Side-chain requirements for a nanobody against a stress-induced protein

A phenylalanine, set on a helix between two glutamates, marks a largely helical site on the stress-induced protein studied here. The surrounding surface mixes nonpolar side chains with charges of both signs. Mutations were introduced into a nanobody directed at this site, and each variant was compared with the best design up to that point, termed the parent sequence. All structures and effects were computed, and none was confirmed by experiment.

Target sequence: MVGEQLETMDELLKLQAHLEKYQQIEMNEKDTCDKKELHFIRQEIYRTEVALKMLHEKFEEQTNSVIQSFATEKMISNLG

Starting nanobody sequence: QVQLQESGGGLVQAGGSLRLSCAASGTIASAILTGWYRQAPGKERELVAGILRSGHTFYADSVKGRFTISRDNAKNTVYLQMNSLKPEDTAVYYCAVETESPRSPYDYYDYWGQGTQVTVSS

The two are predicted to dock like this:
Amino acid sequence: MVGEQLETMDELLKLQAHLEKYQQIEMNEKDTCDKKELHFIRQEIYRTEVALKMLHEKFEEQTNSVIQSFATEKMISNLG
Amino acid sequence: QVQLQESGGGLVQAGGSLRLSCAASGTIASAILTGWYRQAPGKERELVAGILRSGHTFYADSVKGRFTISRDNAKNTVYLQMNSLKPEDTAVYYCAVETESPRSPYDYYDYWGQGTQVTVSS
């Protein structure tokens, strides 16, 4: 559970960096790209935004699982 | 699977020129992005020039007008022509290729060369 959460966090950081890179490319190149080139950049941005949204939802689910197992372990420890 | 090997680095006086080459073991024509990055000691690695799949080239502001990226698809080689070099350009230069991941629609593969040192003396 914790290991899976950390892996998902690493994936989120990678995708966020990827998104920021392409957002910067779009900003810098929007006036020099033709329509097809700009569409390609924007499609990459869109694809990455969708991936981040889905991965954020996965991370939230994993976070809830870790909180539940931590609370359970603390309760069991206090009974001993 | 793409293996990348940089060459052409070295020591050059300020105002001089160098041409870097990056030979790929596989096709790079379909890459999302093919690019040159650099990392100076104590600094983060930065993208200095790139070619999108469409063929569109772009540059960091610090190198615009001085550096030119090009690609020879028949040779699977990407080049960086560096003119009017400055001491601030001193860094290890890496070529990199970014491709779609066949395993996940939400990921991509990065392939990196081992780097070539460029040193610009005053």
């Amino acid at each position: 559970m914790v290991g899976e959460q950390l892996e998902t966090m690493d994936e989120l950081l990678k995708l966020q960096a990827h998104l920021e890179k392409y957002q910067q490319i779009e900003m810098n190149e929007k006036d020099t790209c033709d329509k097809k080139e700009l569409h390609f950049i924007r499609q990459e941005i869109y694809r990455t935004e969708v991936a981040l949204k889905m991965l954020h939802e996965k991370f939230e689910e994993q976070t809830n699982s870790v909180i539940q197992s931590f609370a359970t372990e603390k309760m069991i420890s206090n009974l001993g | 699977q793409v293996q990348l090997q940089e060459s052409g680095g070295g020591l050059v006086q300020a105002g001089g020129s160098l041409r870097l080459s990056c030979a790929a073991s596989g096709t790079i024509a379909s890459a999302i992005l093919t690019g040159w990055y650099r990392q100076a000691p104590g600094k983060e690695r930065e993208l200095v020039a790139g070619i999108l799949r469409s063929g569109h080239t772009f540059y960091a502001d610090s190198v615009k007008g001085r550096f030119t990226i090009s690609r020879d698809n028949a040779k699977n080689t990407v080049y960086l022509q560096m003119n009017s070099l400055k001491p601030e350009d001193t860094a290890v230069y890496y070529c990199a290729v970014e491709t779609e991941s066949p395993r996940s629609p939400y990921d991509y593969y990065d392939y990196w060369g081992q780097g070539t040192q460029v040193t610009v003396s005053s």

Residues are numbered sequentially along each chain, without an antibody numbering scheme, and all mutations belong to the nanobody. In the starting model, its CDR1 and CDR2 loops gathered around that phenylalanine, target F40, with CDR2 extending to target I25, E29 and E37. CDR3 reached target K14, H18, K21 and Y22 on one helix and R47, V50, A51 and M54 on another.

After L33I/Y106A/Y108D, the predicted affinity for the target was far lower, and the starting sequence was kept. In CDR1, L33 had rested against target K21, while in CDR3, Y106 had covered target V50, A51 and M54, and Y108 had lain against target K14 and H18. The variant could not be placed reliably. Removing two aromatic rings probably cost considerable buried surface, although the three effects could not be separated.

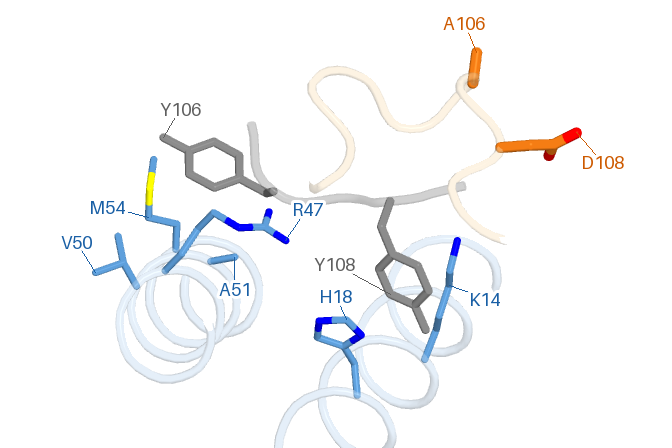
Y108D and Y106A overlaid on the parent pose near target K14, H18, V50 and M54, with old side chains in gray, new ones in orange and target residues in blue. These views use one predicted model apiece and draw its polar contacts as dashes; some don't hold up in repeat predictions, and the text doesn't count them.

S54G likely favored complex formation, and the variant became the parent sequence. This CDR2 position only grazed target E37, whether as serine or glycine, but a salt bridge appeared elsewhere between nanobody E100 and target R47. Glycine permits backbone angles that other residues resist, so the loop may have settled more easily.

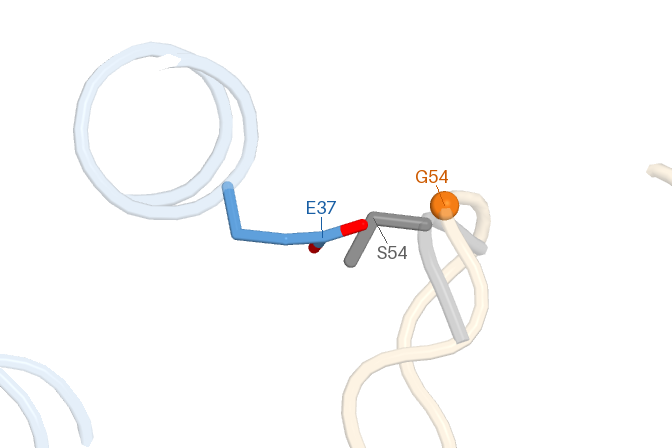
S54G beside target E37.

Next to the parent sequence, the Y106L variant was predicted to bind about equally well, and it was not adopted. Leucine retained the tyrosine's contacts with target R47, V50 and M54 but no longer reached A51. Nanobody D107 gained a backbone hydrogen bond to target R47 as the E100 salt bridge disappeared. A sizeable aliphatic side chain thus appeared adequate for this mostly nonpolar patch.

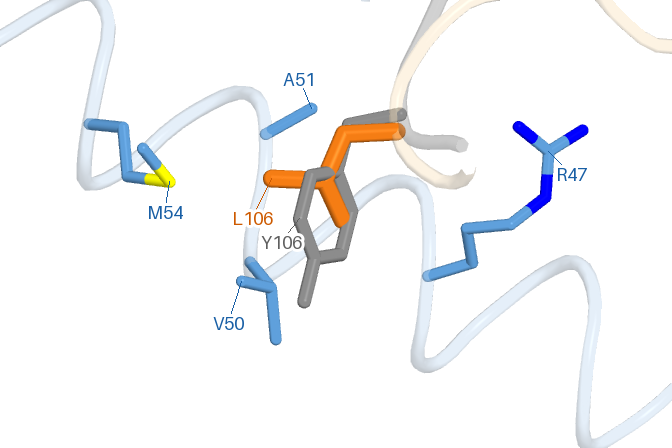
Y106L with target R47, V50, A51 and M54.

I would call L52A/D107I a heavy loss for predicted binding, and the parent sequence stood. No dependable pose emerged. L52 in CDR2 had been seated against target F40 and I41, whereas D107 in CDR3 had made no consistent contact. Shortening the leucine was the more obvious explanation, though the aspartate could have helped shape its loop.

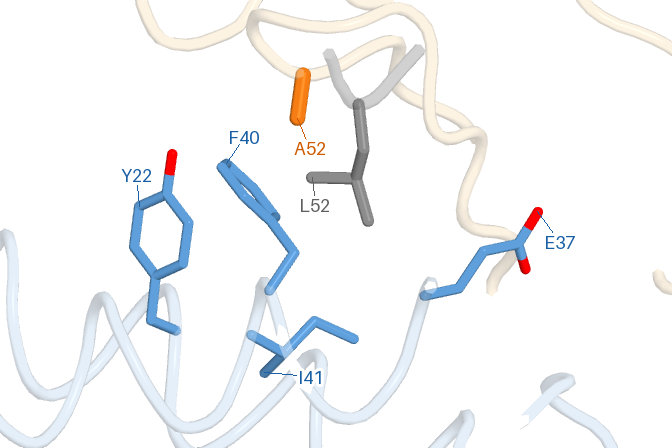
L52A near target Y22, E37, F40 and I41.

After G55Y, the modelled affinity fell sharply, and the mutation was discarded. The backbone of G55 in CDR2 had formed a hydrogen bond with target E37, which tyrosine merely brushed. Nanobody I32 also lost target Y22 and E44, and the E100 salt bridge broke. A bulky residue here seemed to disturb the fit well beyond its own loop.

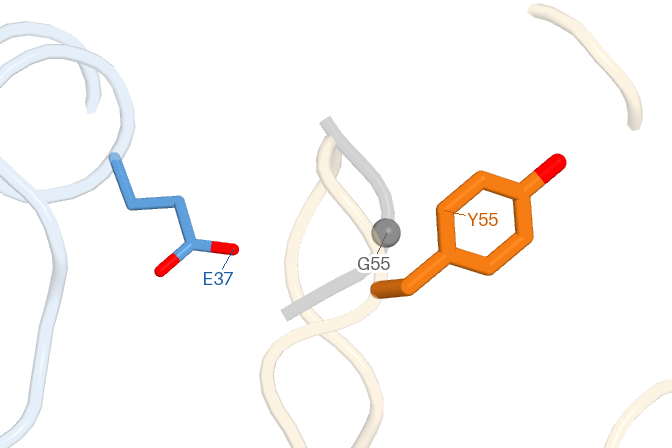
G55Y beside target E37.

G55F/P105T likely disfavored complex formation strongly and was also set aside. Phenylalanine, like tyrosine, gave up the backbone hydrogen bond to target E37, and nanobody I32 again lost target E44. In CDR3, T105 gained a backbone hydrogen bond to target R47, which proline had scarcely reached. The resemblance to G55Y implicated the aromatic ring at position 55.

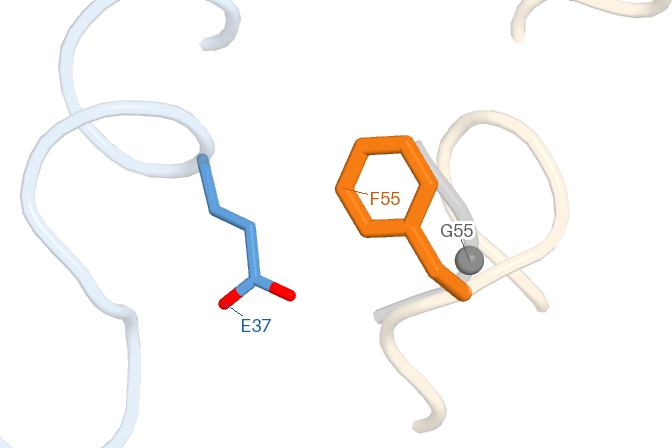
G55F beside target E37.

Relative to the parent sequence, the F58L/E98W variant was expected to bind far worse, so neither mutation was retained. F58 in CDR2 had lain on target I25 and E29, and E98 in CDR3 had made a salt bridge with target K21 and a hydrogen bond with Y22. The variant had no well-defined pose. Tryptophan, large and uncharged, could not have reproduced that salt bridge.

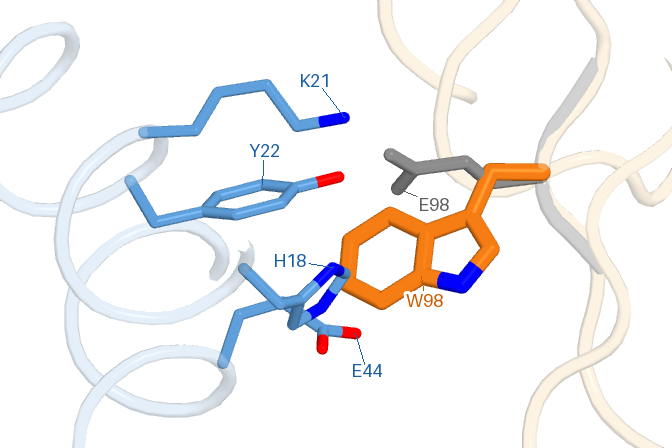
E98W overlaid on the parent pose near target H18, K21, Y22 and E44.

I would count F58Y as a loss for predicted binding, and phenylalanine stayed. Tyrosine kept target I25 and E29 and added N28, while framework K64 gained a salt bridge to target E29. However, nanobody I32 lost target Y22, and E100 lost its salt bridge. The added hydroxyl may have shifted the nanobody toward framework contacts at the expense of loop contacts.

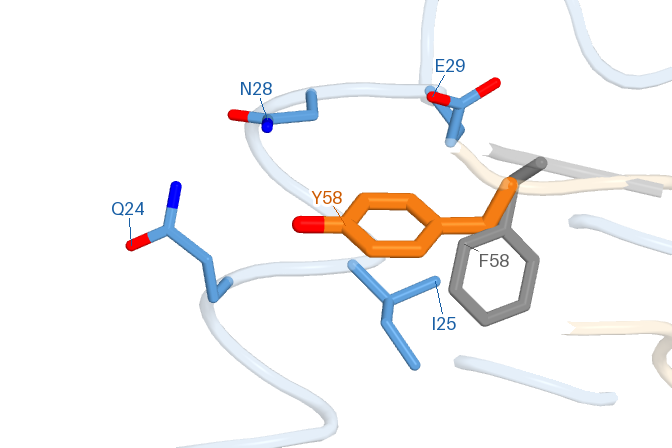
F58Y with target Q24, I25, N28 and E29.

After I32D/F58L/E100T, the computed affinity was about the same, and the parent sequence was unchanged. In CDR1, aspartate kept only target F40 of the isoleucine's three partners, losing Y22 and E44. L58 still covered target I25 and E29, which pointed to E98W as the main liability in the earlier pair. In CDR3, threonine gave up the salt bridge to target R47 but also removed a negative charge from beside target E44, so gains and losses may have cancelled.

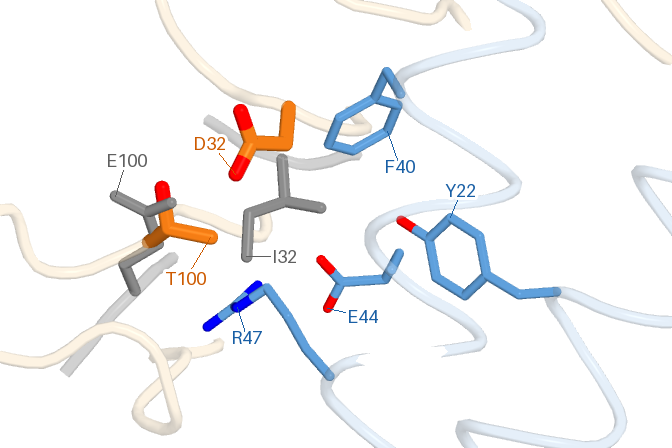
I32D and E100T with target Y22, F40, E44 and R47.

R53G/E100R likely favored complex formation, and both mutations were carried forward. Glycine at position 53 in CDR2 largely relinquished the arginine's contact with target F40. At position 100, the charge reversal exchanged partners: R100 formed a salt bridge with target E44 and now lay near the like charge of target R47. Pairing with E44 may have been the better arrangement, but neither mutation was tested alone.

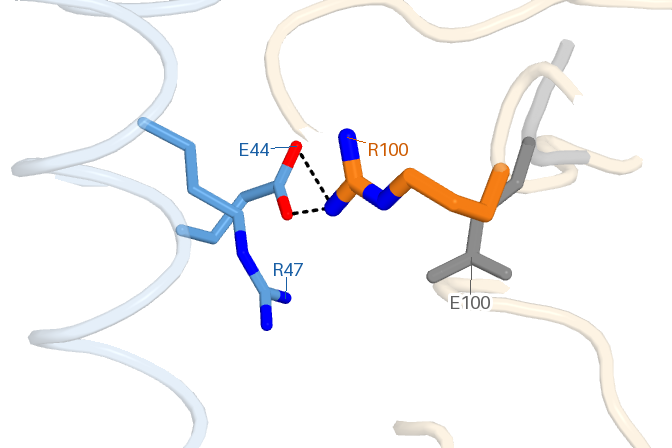
E100R with target E44 and R47.

Compared with the parent sequence, the S30G/A31I/R103Y variant was predicted to bind better, and it became the new parent. Position 30 in CDR1 and position 103 in CDR3 made no persistent target contact before or after, and I31 gained only a glancing approach to target F40. The contacts did not explain the improvement, which may have arisen from loop conformation.

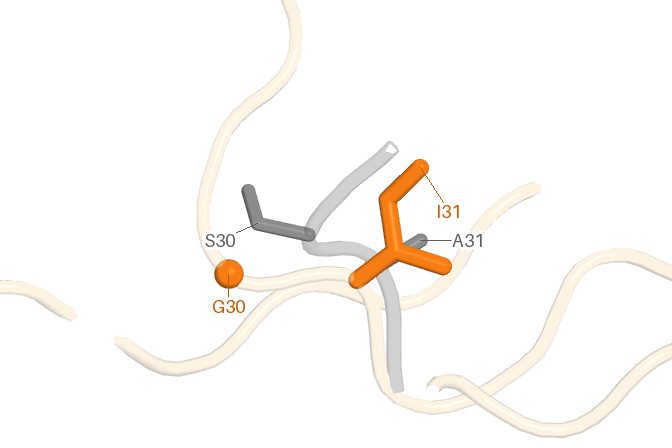
A31I and S30G, with no target residue near enough to be drawn.

I would judge I31A/I32L/Y103S a setback for predicted binding, and it was rejected. A31 lost the slight contact with target F40, L32 kept F40 but lost target Y22 and E44, and position 103 remained out of contact. Nanobody H56 also lost its hydrogen bond to target E37, and L33 its contact with target Y22. Leucine's different branching may have fitted less well, although the other two mutations could have contributed.

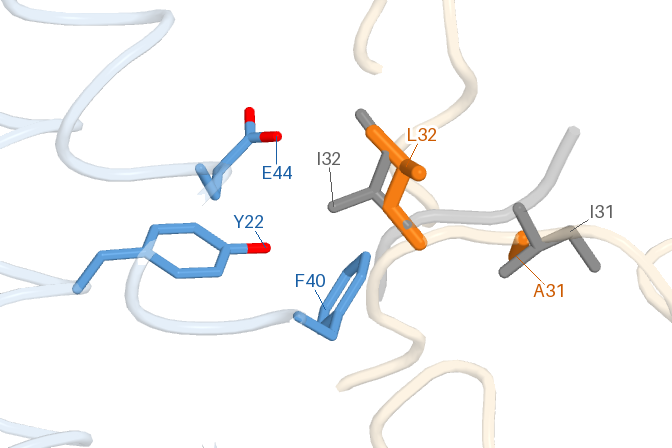
I32L and I31A near target Y22, F40 and E44.

After R100H/D110Q, the predicted affinity was lower, and the parent sequence was retained. Histidine lay against target R47 and formed a hydrogen bond with it, but gave up the salt bridge to E44. D110 in CDR3 had paired with target K14, whereas glutamine only skimmed target K21. Two charge pairs were thus replaced by neutral contacts that apparently did not compensate.

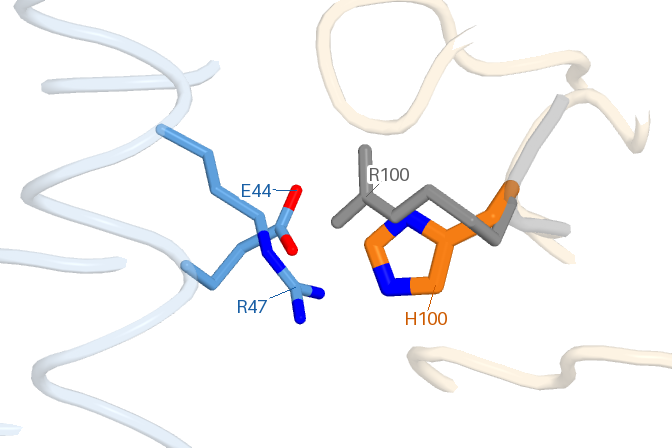
R100H with target E44 and R47.

L52G/R100K likely weakened complex formation severely, and neither mutation was kept. No reliable pose was obtained. Lysine preserved the positive charge that had paired with target E44, whereas glycine removed the entire side chain that had met target F40 and I41. Together with the L52A variant, this suggested a need for nonpolar bulk at position 52, though lysine itself was not cleared.

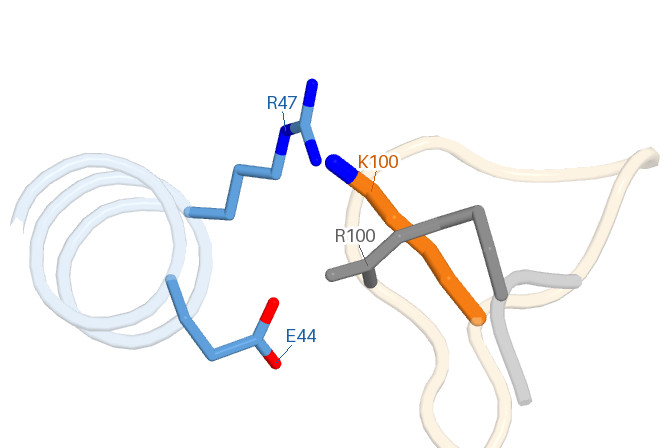
R100K overlaid on the parent pose near target E44 and R47.

Next to the parent sequence, the E98L/Y106V variant was modelled as binding far worse and was dropped. Its position on the target was uncertain. Leucine could replace neither the glutamate's salt bridge to target K21 nor its hydrogen bond to Y22, and valine was perhaps too short to span target R47, V50 and M54 as tyrosine and leucine had.

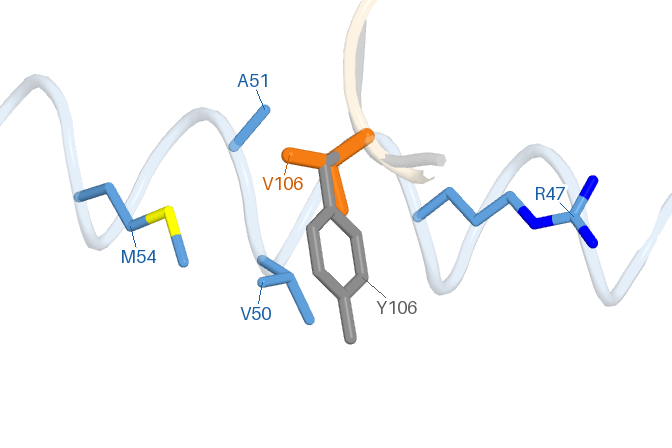
Y106V overlaid on the parent pose near target R47, V50, A51 and M54.

I would rate G53R/Y103S as unfavorable for predicted binding, and the parent sequence remained. Arginine regained its contact with target F40, and the backbones of nanobody G54 and G55 gained hydrogen bonds to target E37. Yet H56 lost its own bond to E37, L33 lost target Y22, and Y106 lost target M54. The first two losses had also accompanied Y103S earlier, hinting that Y103 acted indirectly, since neither residue at that position contacted the target consistently.

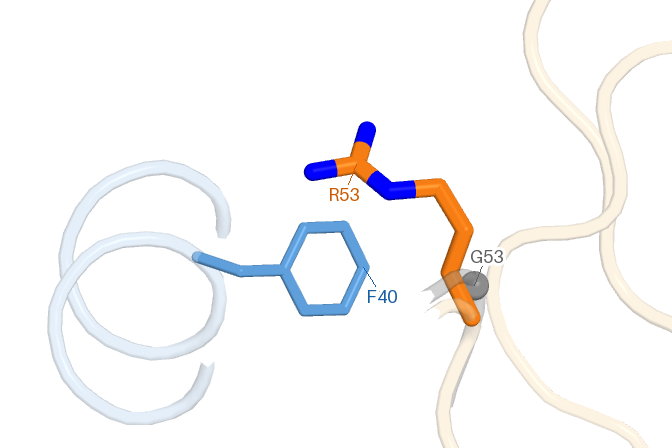
G53R beside target F40.

After Y106H/D110I, the expected affinity was reduced, and the variant was not taken further. Histidine touched target A51 and M54 but left R47 and V50, while isoleucine lost the salt bridge to target K14 and found no other partner. A more polar ring probably suited the nonpolar patch less well, and both variants lacking D110 had now scored below their parent.

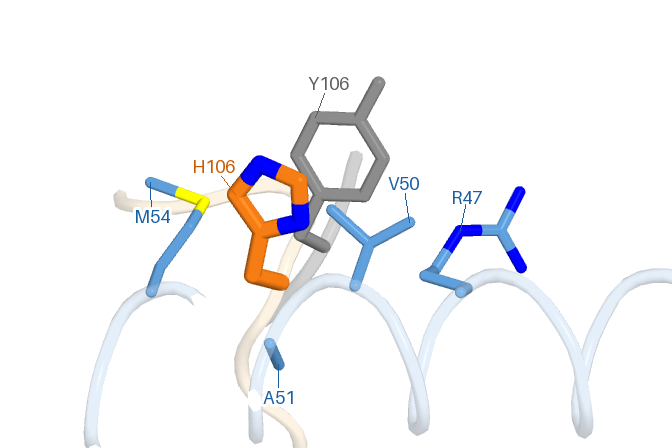
Y106H with target R47, V50, A51 and M54.

R100Y/P105H/Y108I likely disfavored complex formation by a wide margin, leaving the parent sequence in place. Y100 lay against target E44 and R47, with a hydrogen bond to E44 replacing the salt bridge. Position 105 remained marginal to target R47. I108 still touched target H18 and made a backbone hydrogen bond to K14, but lacked the tyrosine's hydrogen bond to H18 and its packing against K14. The lost charge and lost ring were both plausible causes.

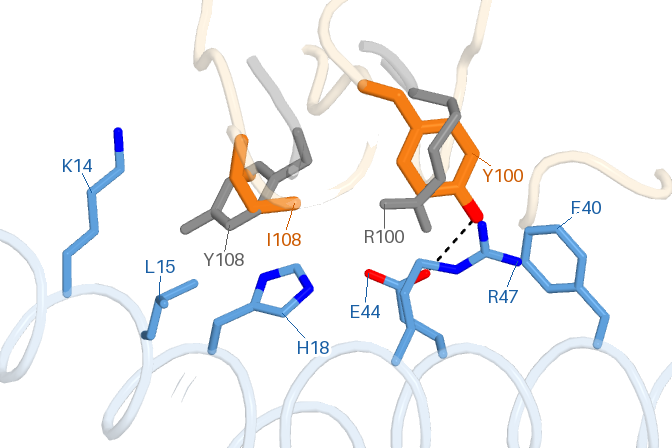
Y108I and R100Y near target K14, H18, E44 and R47.

Against the parent sequence, the I31F/H56W variant was predicted to bind far worse and was discarded. It yielded no trustworthy pose. I31 had been peripheral to target F40, whereas H56 in CDR2 had formed hydrogen bonds with target E29 and E37 while resting against C33. Tryptophan is larger and has only one ring nitrogen, so it probably could not bridge both glutamates, although crowding by F31 was also possible.

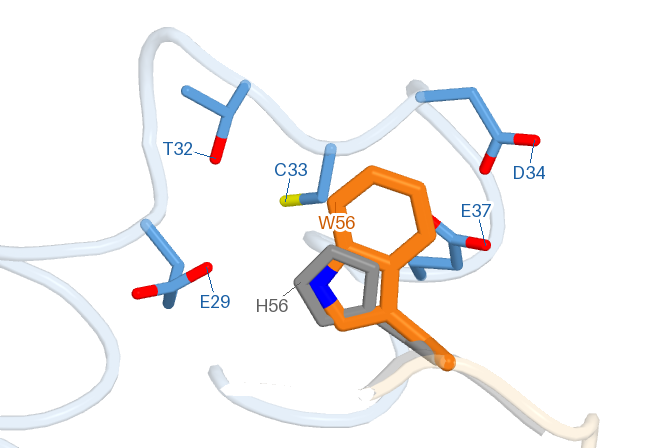
H56W overlaid on the parent pose near target E29, T32, C33 and E37.

The best design overall carried S30G/A31I/R53G/S54G/E100R/R103Y. It was predicted to bind far better than the starting nanobody, and its interface was modelled with confidence.

Final nanobody sequence: QVQLQESGGGLVQAGGSLRLSCAASGTIAGIILTGWYRQAPGKERELVAGILGGGHTFYADSVKGRFTISRDNAKNTVYLQMNSLKPEDTAVYYCAVETRSPYSPYDYYDYWGQGTQVTVSS

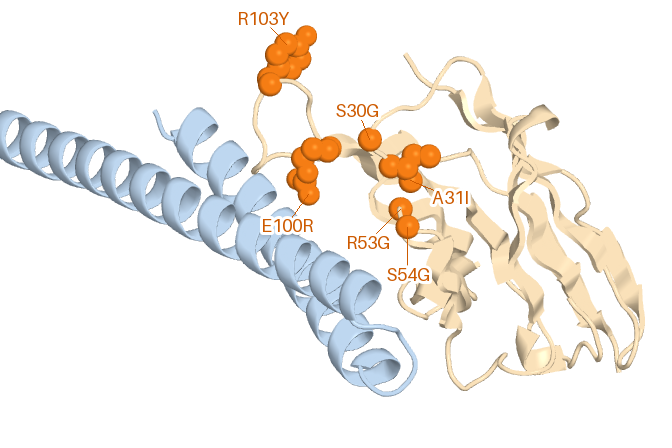
The whole final complex, with the target in pale blue, the nanobody in pale orange and the side chains that differ from the start as orange spheres.

Taken together, the predictions favored a nonpolar center, with nanobody L52 on target F40 and I41 and I32 on target Y22, F40 and E44, although aspartate at 32 was tolerated in one combination. On the flanks they favored phenylalanine or possibly leucine at 58 for target I25, tyrosine or leucine at 106 for target V50 and M54, and tyrosine at 108 for target K14 and H18. The preferred polar arrangement paired nanobody E98 with target K21 and Y22, R100 with target E44, D110 with target K14, and H56 with target E29 and E37. Glycine was favored at nanobody positions 54 and 55, and perhaps at 53.

The clearest changes to avoid were an aromatic residue at 55 and tyrosine at 58. The predictions also argued against small residues at 52 or 106, tryptophan at 56, and loss of the charges at 98 and 110 or of the arginine at 100, but these conclusions rested on combined mutations and were correspondingly less certain.